Q: The target is a DUF2853 family protein.

Target sequence: MGKRDDLIAQYAEDLKNKCGMEPDMDLLTKVTIGCGPAIYNADASTVASSQASELETVKEKFLMKKLGLADGPELMEAINKVIETYGKSERNKYRAVVYYMLTKHFGKEAVYG

Starting minibinder: SLRKKMIAYIMQYLDSKEDAEKIYALEAMIDFAKEYIKKMKKLGKLSKEDEKMLMEMYKIAQKELKKLKKKQQ

In silico complex, binder last:
Amino acid sequence: MGKRDDLIAQYAEDLKNKCGMEPDMDLLTKVTIGCGPAIYNADASTVASSQASELETVKEKFLMKKLGLADGPELMEAINKVIETYGKSERNKYRAVVYYMLTKHFGKEAVYG
Amino acid sequence: SLRKKMIAYIMQYLDSKEDAEKIYALEAMIDFAKEYIKKMKKLGKLSKEDEKMLMEMYKIAQKELKKLKKKQQ
Repeated sequence: MGKRDDLIAQYAEDLKNKCGMEPDMDLLTKVTIGCGPAIYNADASTVASSQASELETVKEKFLMKKLGLADGPELMEAINKVIETYGKSERNKYRAVVYYMLTKHFGKEAVYG
Repeated sequence: SLRKKMIAYIMQYLDSKEDAEKIYALEAMIDFAKEYIKKMKKLGKLSKEDEKMLMEMYKIAQKELKKLKKKQQ
């Protein structure tokens, strides 16, 4: 059982138990693989939602660049909604879970094929 | 910081659409892991947690790199 499979199982648990979503395991796996090998850095595997610069990075590098979305107020609104859904006090907001929820929010599953 | 560097690698990989871009990013991760471990060991500043984490990234990056380079041939 690989380290990646362990992480994906943990992400699926968070989606179900903290975010109220039944995980699409194919999409979640593709989102995780798309983050590349640096996702195994435990600190980098989370989004520090209290830091505005990290949320701006999610908007610019994920939503705009990876998902191809045009800049607009709806991008940060969706990020804030995802953060609230996960739970503002949750210390371990996993990057792949945030990205998964944003992908579903904007209907951009096709980016992952 | 190591966190910021790893986040930068995640963002670079997300932006890599072609296999050649992915190969470039993977090689950068491999080189960084090797040089960071060597440097921080010499300075006495390498934590066991950081070493384990970077070696795992290195191992997975090498495996993926081998697969992508084979696909290019």

All structures and changes in binding here are computed, and none is confirmed by measurement.

The first round is Y13T, in the binder's first helix, where Tyr13 rests against the target's Cys35 and Gly36. What happens?

A: The variant is predicted to bind far worse, with no reliable bound structure. Threonine is probably too short to cover the backbone around that glycine as a flat ring can.

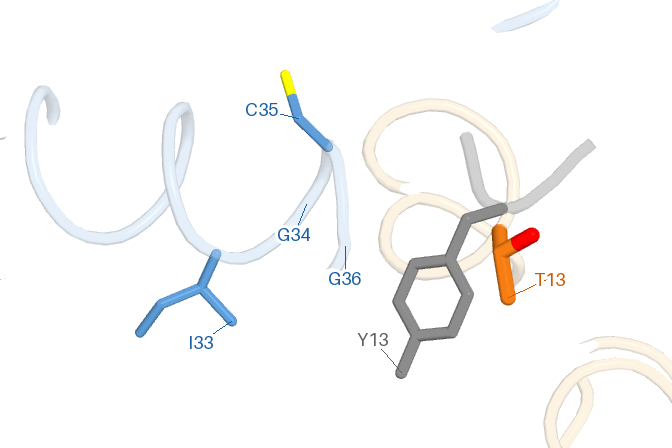
Y13T overlaid on the earlier pose near target Cys35 and Gly36, with the old side chain gray, the new one orange and target residues blue. Dashes in these pictures mark polar contacts in a single prediction; some don't hold up in repeat predictions, and the text doesn't count them.

Q: What about E56S, in the third helix? The binder's Glu56 only grazes target Lys3.

A: It is expected to reduce affinity sharply, and the model cannot place the binder convincingly. So faint a contact doesn't explain this, though serine may weaken the helix.

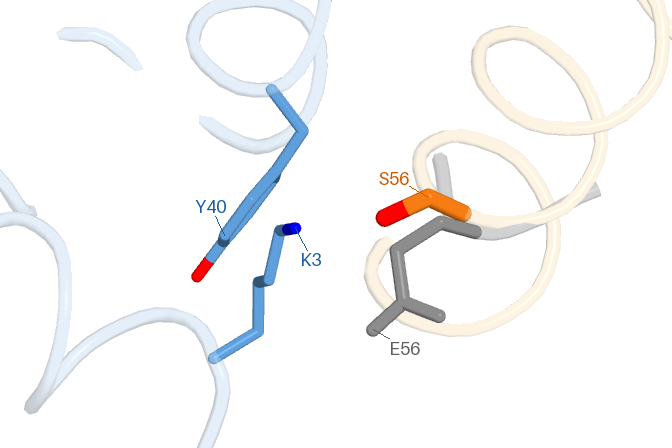
E56S overlaid on the earlier pose near target Lys3 and Tyr40.

Q: Further along that helix, binder Ile60 lies against target Pro37 and Tyr40. How does I60D fare?

A: It outperforms in silico and becomes the running best. Asp60 leaves Pro37 but stays against Tyr40 and hydrogen-bonds to it, while binder Met11 gains contact with target Arg95. A carboxylate suits a tyrosine hydroxyl, which may explain the gain.

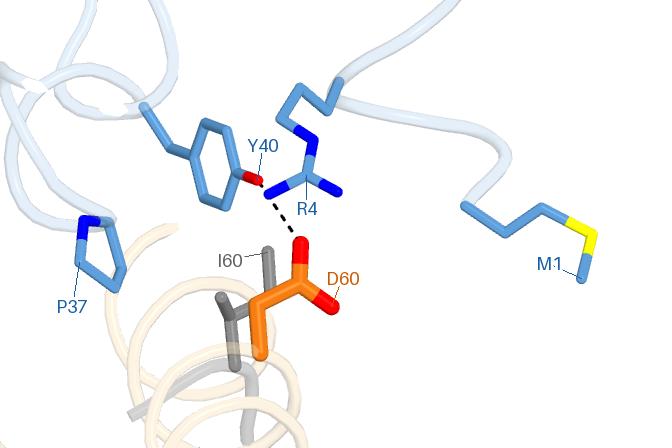
I60D with target Arg4, Pro37 and Tyr40.

Q: Next, D60S changes that aspartate, together with R3K in the first helix. Binder Arg3 hydrogen-bonds to the target backbone at Asp43 and Thr46 and forms a salt bridge with Glu54.

A: The pair is far less likely to bind, by the model. Neither new residue keeps a stable target contact. Lysine lacks arginine's spread of hydrogen-bond donors and serine may fall short of Tyr40, but their effects can't be separated.

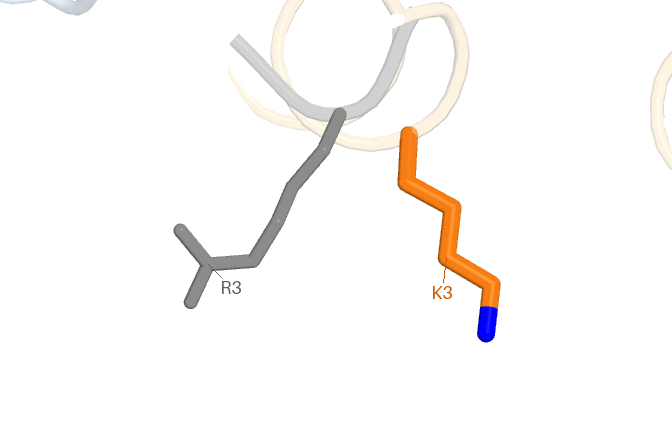
R3K, with the old binder overlaid on the new pose and no target residue close enough to draw.

Q: Binder Lys67, late in the third helix, sits near the target's similarly charged Arg4. What does K67E do?

A: The swap is predicted to improve binding and joins the running best. Glu67 makes no lasting target contact, so the benefit probably comes from removing repulsion.

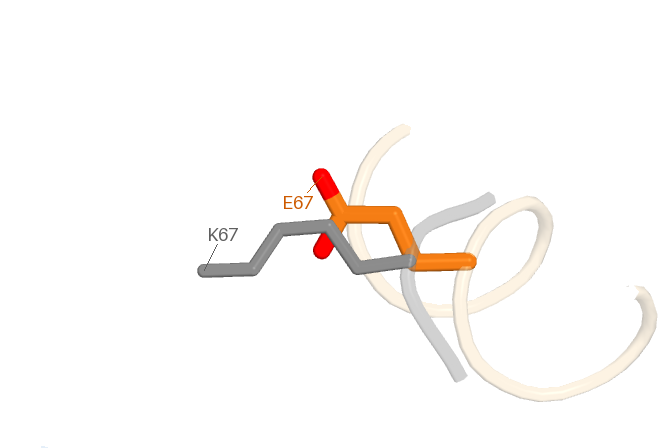
K67E, with no target residue close enough to draw.

Q: How about M11Y with M29I? Binder Met11 touches target Thr57, Lys61 and Arg95, and Met29, in the second helix, touches Pro37.

A: Predicted binding is about the same, so neither is kept. Tyr11 stays against Thr57 and Lys61 and hydrogen-bonds to target Arg95 and Tyr99, while Ile29 still meets Pro37. The new bonds may only repay the cost of shedding water, or the swaps may offset each other.

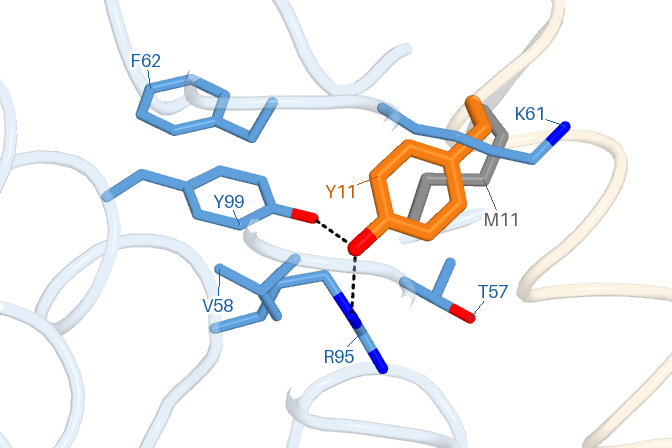
M11Y with target Thr57, Lys61, Arg95 and Tyr99.

Q: In the first helix, binder Ile10 nestles among target Cys35, Ala38, Ile39, Ala44 and Arg95. What comes of I10Y?

A: It underperforms badly in silico, yielding no trustworthy complex. This largely hydrophobic pocket is probably too tight for a tyrosine ring.

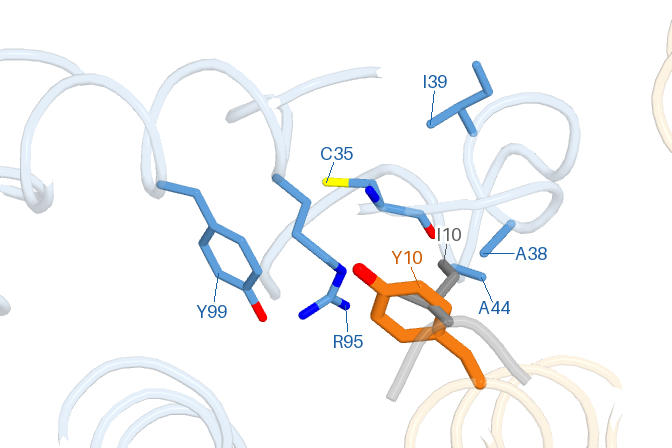
I10Y with target Cys35, Ala38, Ile39, Ala44 and Arg95.

Q: And I10V, in the same pocket?

A: It is predicted to impair binding severely. Val10 touches Cys35 and Ala38 but loses Ile39, Ala44 and Arg95, and binder Arg3, Met6 and Met11 also shed contacts. The pocket seems to need isoleucine's extra carbon to fill it.

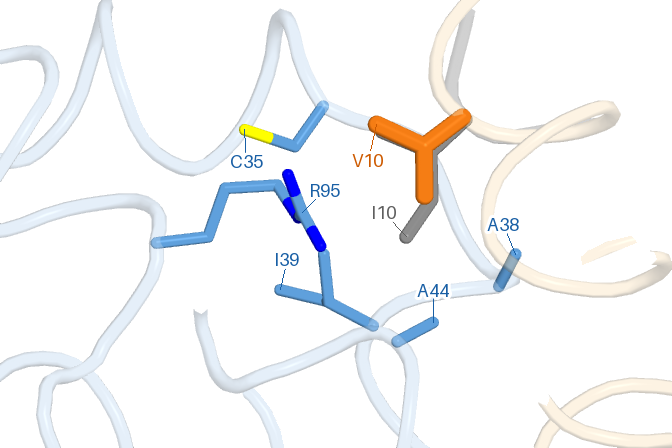
I10V with target Cys35, Ala38, Ile39, Ala44 and Arg95.

Q: In the running best, binder Glu56 leans on target Lys3. What does E56L bring?

A: Expected affinity hardly changes, and Glu56 stays. Leu56 touches target Lys3 and Tyr40, and binder Asp60 gains a salt bridge to Arg4, while some first-helix contacts shift. Given the serine result, length or helix preference may matter more here than charge.

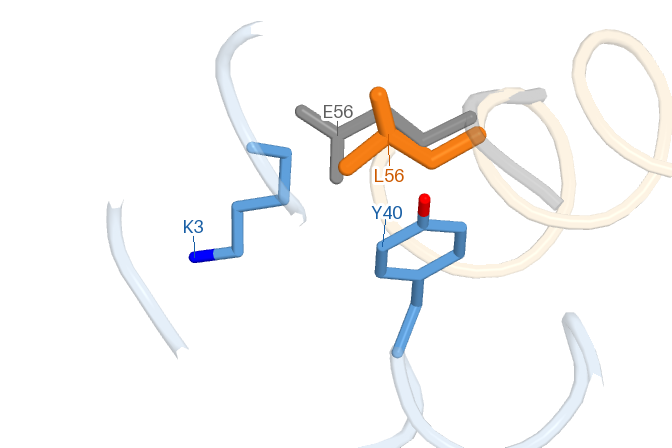
E56L with target Lys3 and Tyr40.

Q: Now R3L alone. Besides its backbone hydrogen bonds and Glu54 salt bridge, binder Arg3 lies against target Asp43 and Ala44.

A: The model rates this variant far less likely to bind and finds no dependable placement. Leucine's side chain offers neither charge nor hydrogen bonds, which this polar patch probably requires.

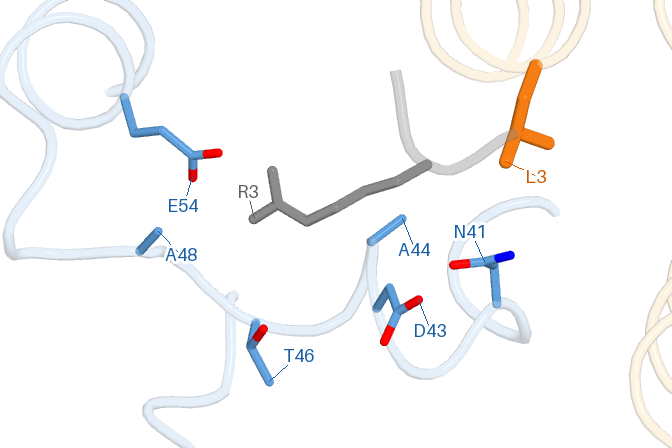
R3L overlaid on the earlier pose near target Asp43, Thr46 and Glu54.

Q: What if R3H replaces that same arginine?

A: It is predicted to bind much worse, again without a credible complex. Histidine can hydrogen-bond, but it is shorter and mostly neutral, so it probably can't link the target backbone to Glu54.

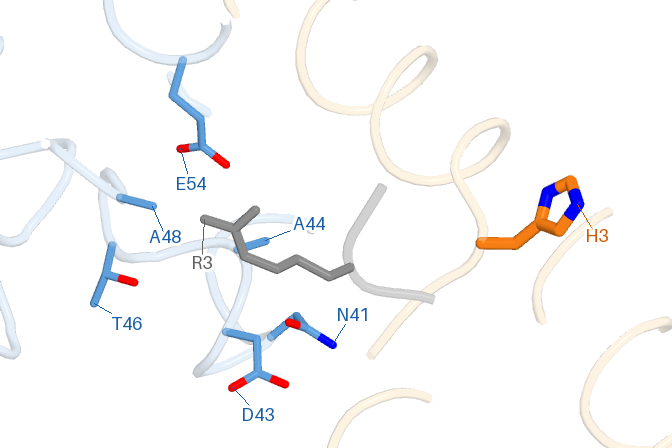
R3H overlaid on the earlier pose near target Asp43, Thr46 and Glu54.

Q: M6I and I7E come together in the first helix. Binder Met6 contacts target Ala38 and Asn41, and Ile7 contacts Ala44.

A: They are expected to reduce affinity greatly. The binder sits differently, with neither new residue holding on to the target. Isoleucine may lack methionine's reach, and glutamate puts charge on a hydrophobic contact, but either could be responsible.

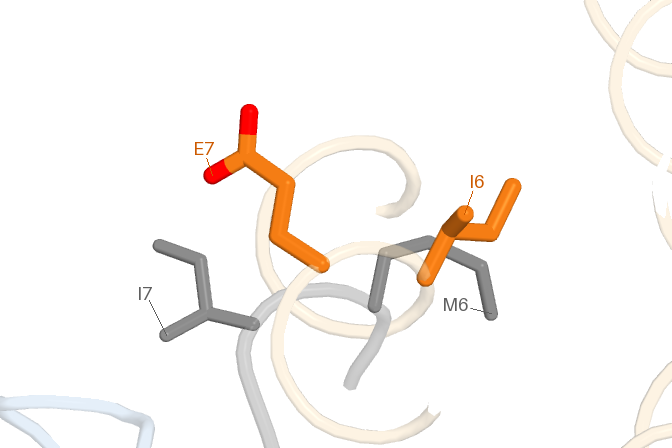
M6I and I7E, with the old binder overlaid on the new pose and no target residue close enough to draw.

Q: What about I10V with L26M? Binder Ile10 fills the pocket by target Ile39, and Leu26, in the second helix, rests on Pro37.

A: This combination falls far short of the running best in silico, with no convincing bound arrangement. Valine alone is already predicted to be costly, so little can be said about Met26.

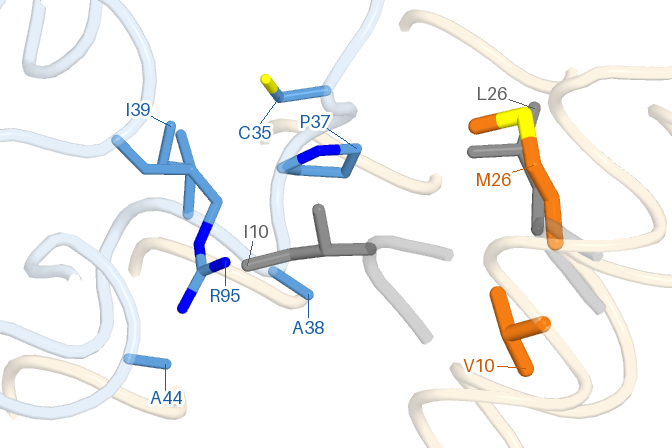
I10V and L26M overlaid on the earlier pose near target Cys35, Pro37 and Ile39.

Q: In the third helix, binder Met53 touches target Tyr40 and Asn41. How does M53L do?

A: It is predicted to bind about as well and isn't carried forward. Leu53 keeps Asn41 and trades Tyr40 for Ala42, apparently an even exchange.

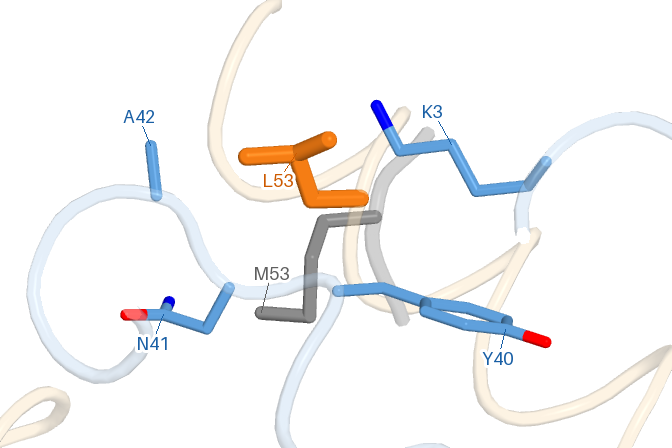
M53L with target Tyr40, Asn41 and Ala42.

Q: The next round changes that methionine with M53Q and adds L14I in the first helix. Binder Leu14 sits against target Phe62, Lys66 and Tyr99.

A: Together they are expected to enhance affinity, and both enter the running best. Ile14 trades Phe62 for Cys35, keeps Lys66 and Tyr99, and makes a backbone hydrogen bond with Lys66. Gln53 stays on Asn41 and hydrogen-bonds to the backbone of target Ala42. Binder Glu56 also gains a salt bridge to Lys3, though some first-helix contacts are lost. The added polar links may help, but neither swap can be credited alone.

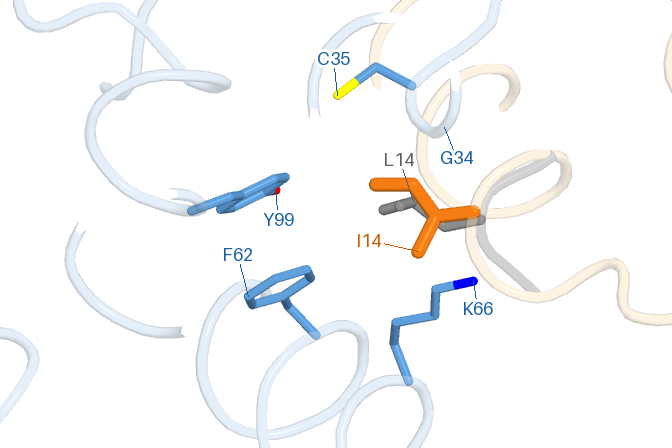
L14I with target Cys35, Phe62, Lys66 and Tyr99.

Q: Then I14T with A61E? Binder Ile14 has those contacts with Cys35, Lys66 and Tyr99, while Ala61, in the third helix, just brushes target Pro37.

A: The pair is predicted to impair binding heavily, and no reliable complex emerges. Threonine may be too small and polar for its site, or glutamate may crowd the proline.

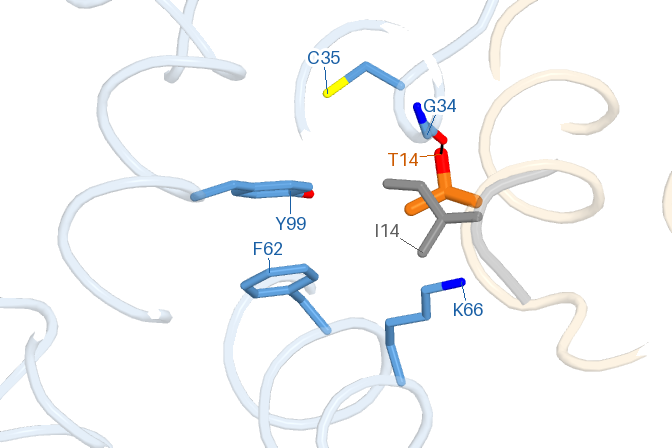
I14T overlaid on the earlier pose near target Cys35, Lys66 and Tyr99.

Q: Binder Glu64, also in the third helix, scarcely reaches target Pro37. What does E64L change?

A: In silico it performs about the same, so Glu64 remains. Leu64 and binder Asp60 now lie against Pro37, while Met11 loses target Tyr99. Extra hydrophobic contact at this edge seems to add little.

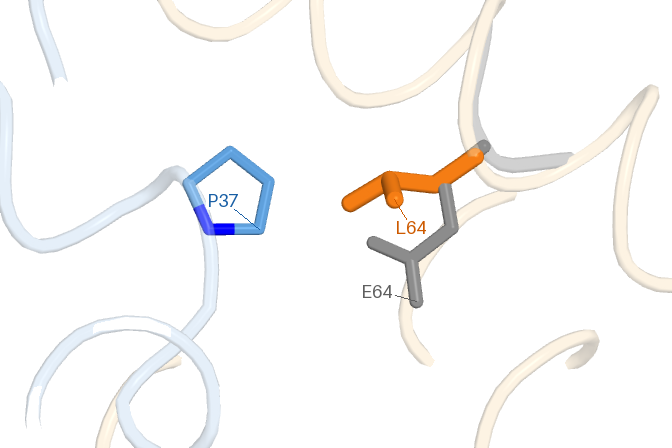
E64L with target Pro37.

Q: What about I10T with I14F? Binder Ile10 occupies the pocket by target Ile39, and Ile14 the site by Lys66 and Tyr99.

A: By the model, binding becomes much less likely, and the binder's placement is uncertain. Threonine probably underfills its pocket, as valine seems to, and phenylalanine may be too bulky, but the pair doesn't separate these effects.

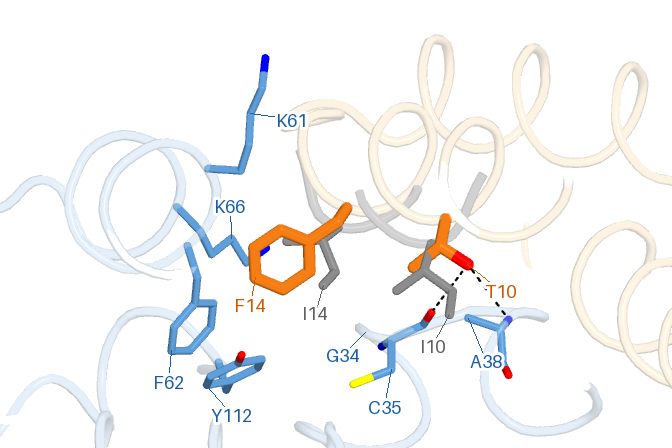
I14F and I10T with target Cys35, Ala38, Phe62 and Lys66.

Q: And I14W alone, where the binder's isoleucine meets target Cys35, Lys66 and Tyr99?

A: A large drop in affinity is expected, with no well-defined complex. Tryptophan is probably too big for a site that accommodates leucine or isoleucine.

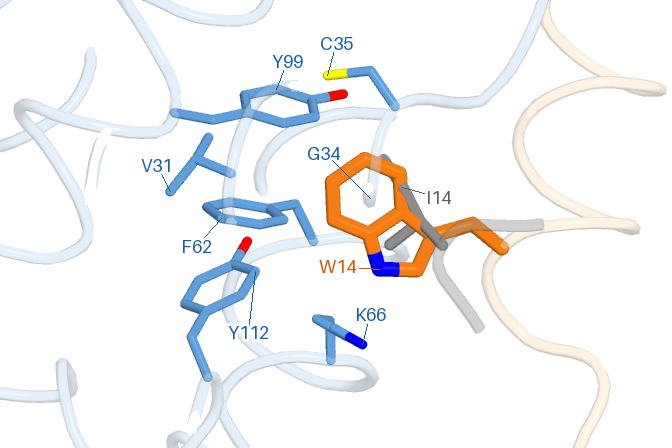
I14W with target Cys35, Phe62, Lys66 and Tyr99.

Q: Which design is best overall?

A: The one carrying L14I, M53Q, I60D and K67E. It is predicted to bind far better than the start, with a confidently modelled interface.

Its sequence is: SLRKKMIAYIMQYIDSKEDAEKIYALEAMIDFAKEYIKKMKKLGKLSKEDEKQLMEMYKDAQKELKELKKKQQ

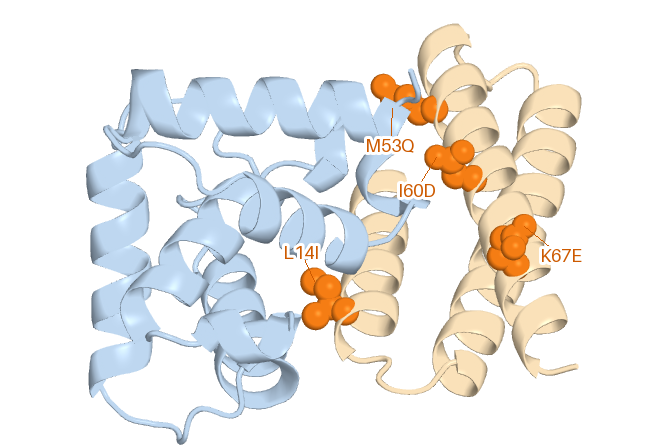
The whole final complex, with the target pale blue, the binder pale orange and side chains that differ from the start as orange spheres.

Q: What does this target want from a binder?

A: The predictions favor a closely fitted first helix. The binder needs arginine at position 3 for the target's Asp43 backbone and Glu54, isoleucine at 10 for the pocket around Ile39, tyrosine at 13 over Cys35 and Gly36, and a medium aliphatic residue at 14 beside Lys66 and Tyr99. Binder Met6, Ile7 and Met11 add packing, and Leu26, Met29 and Met57 cover target Pro37. Binder Asp15 pairs with target Lys65, though no round tests it.

On the third helix, they favor aspartate at 60 for target Tyr40, glutamate over lysine at 67 near Arg4, and a longer residue such as glutamate or leucine at 56. Glutamine at 53 is supported only together with Ile14.

They argue against replacing Arg3, shrinking or enlarging Ile10, or putting threonine at 13, tryptophan at 14 or serine at 56. Leucine at 53, 56 or 64 brings no clear predicted gain.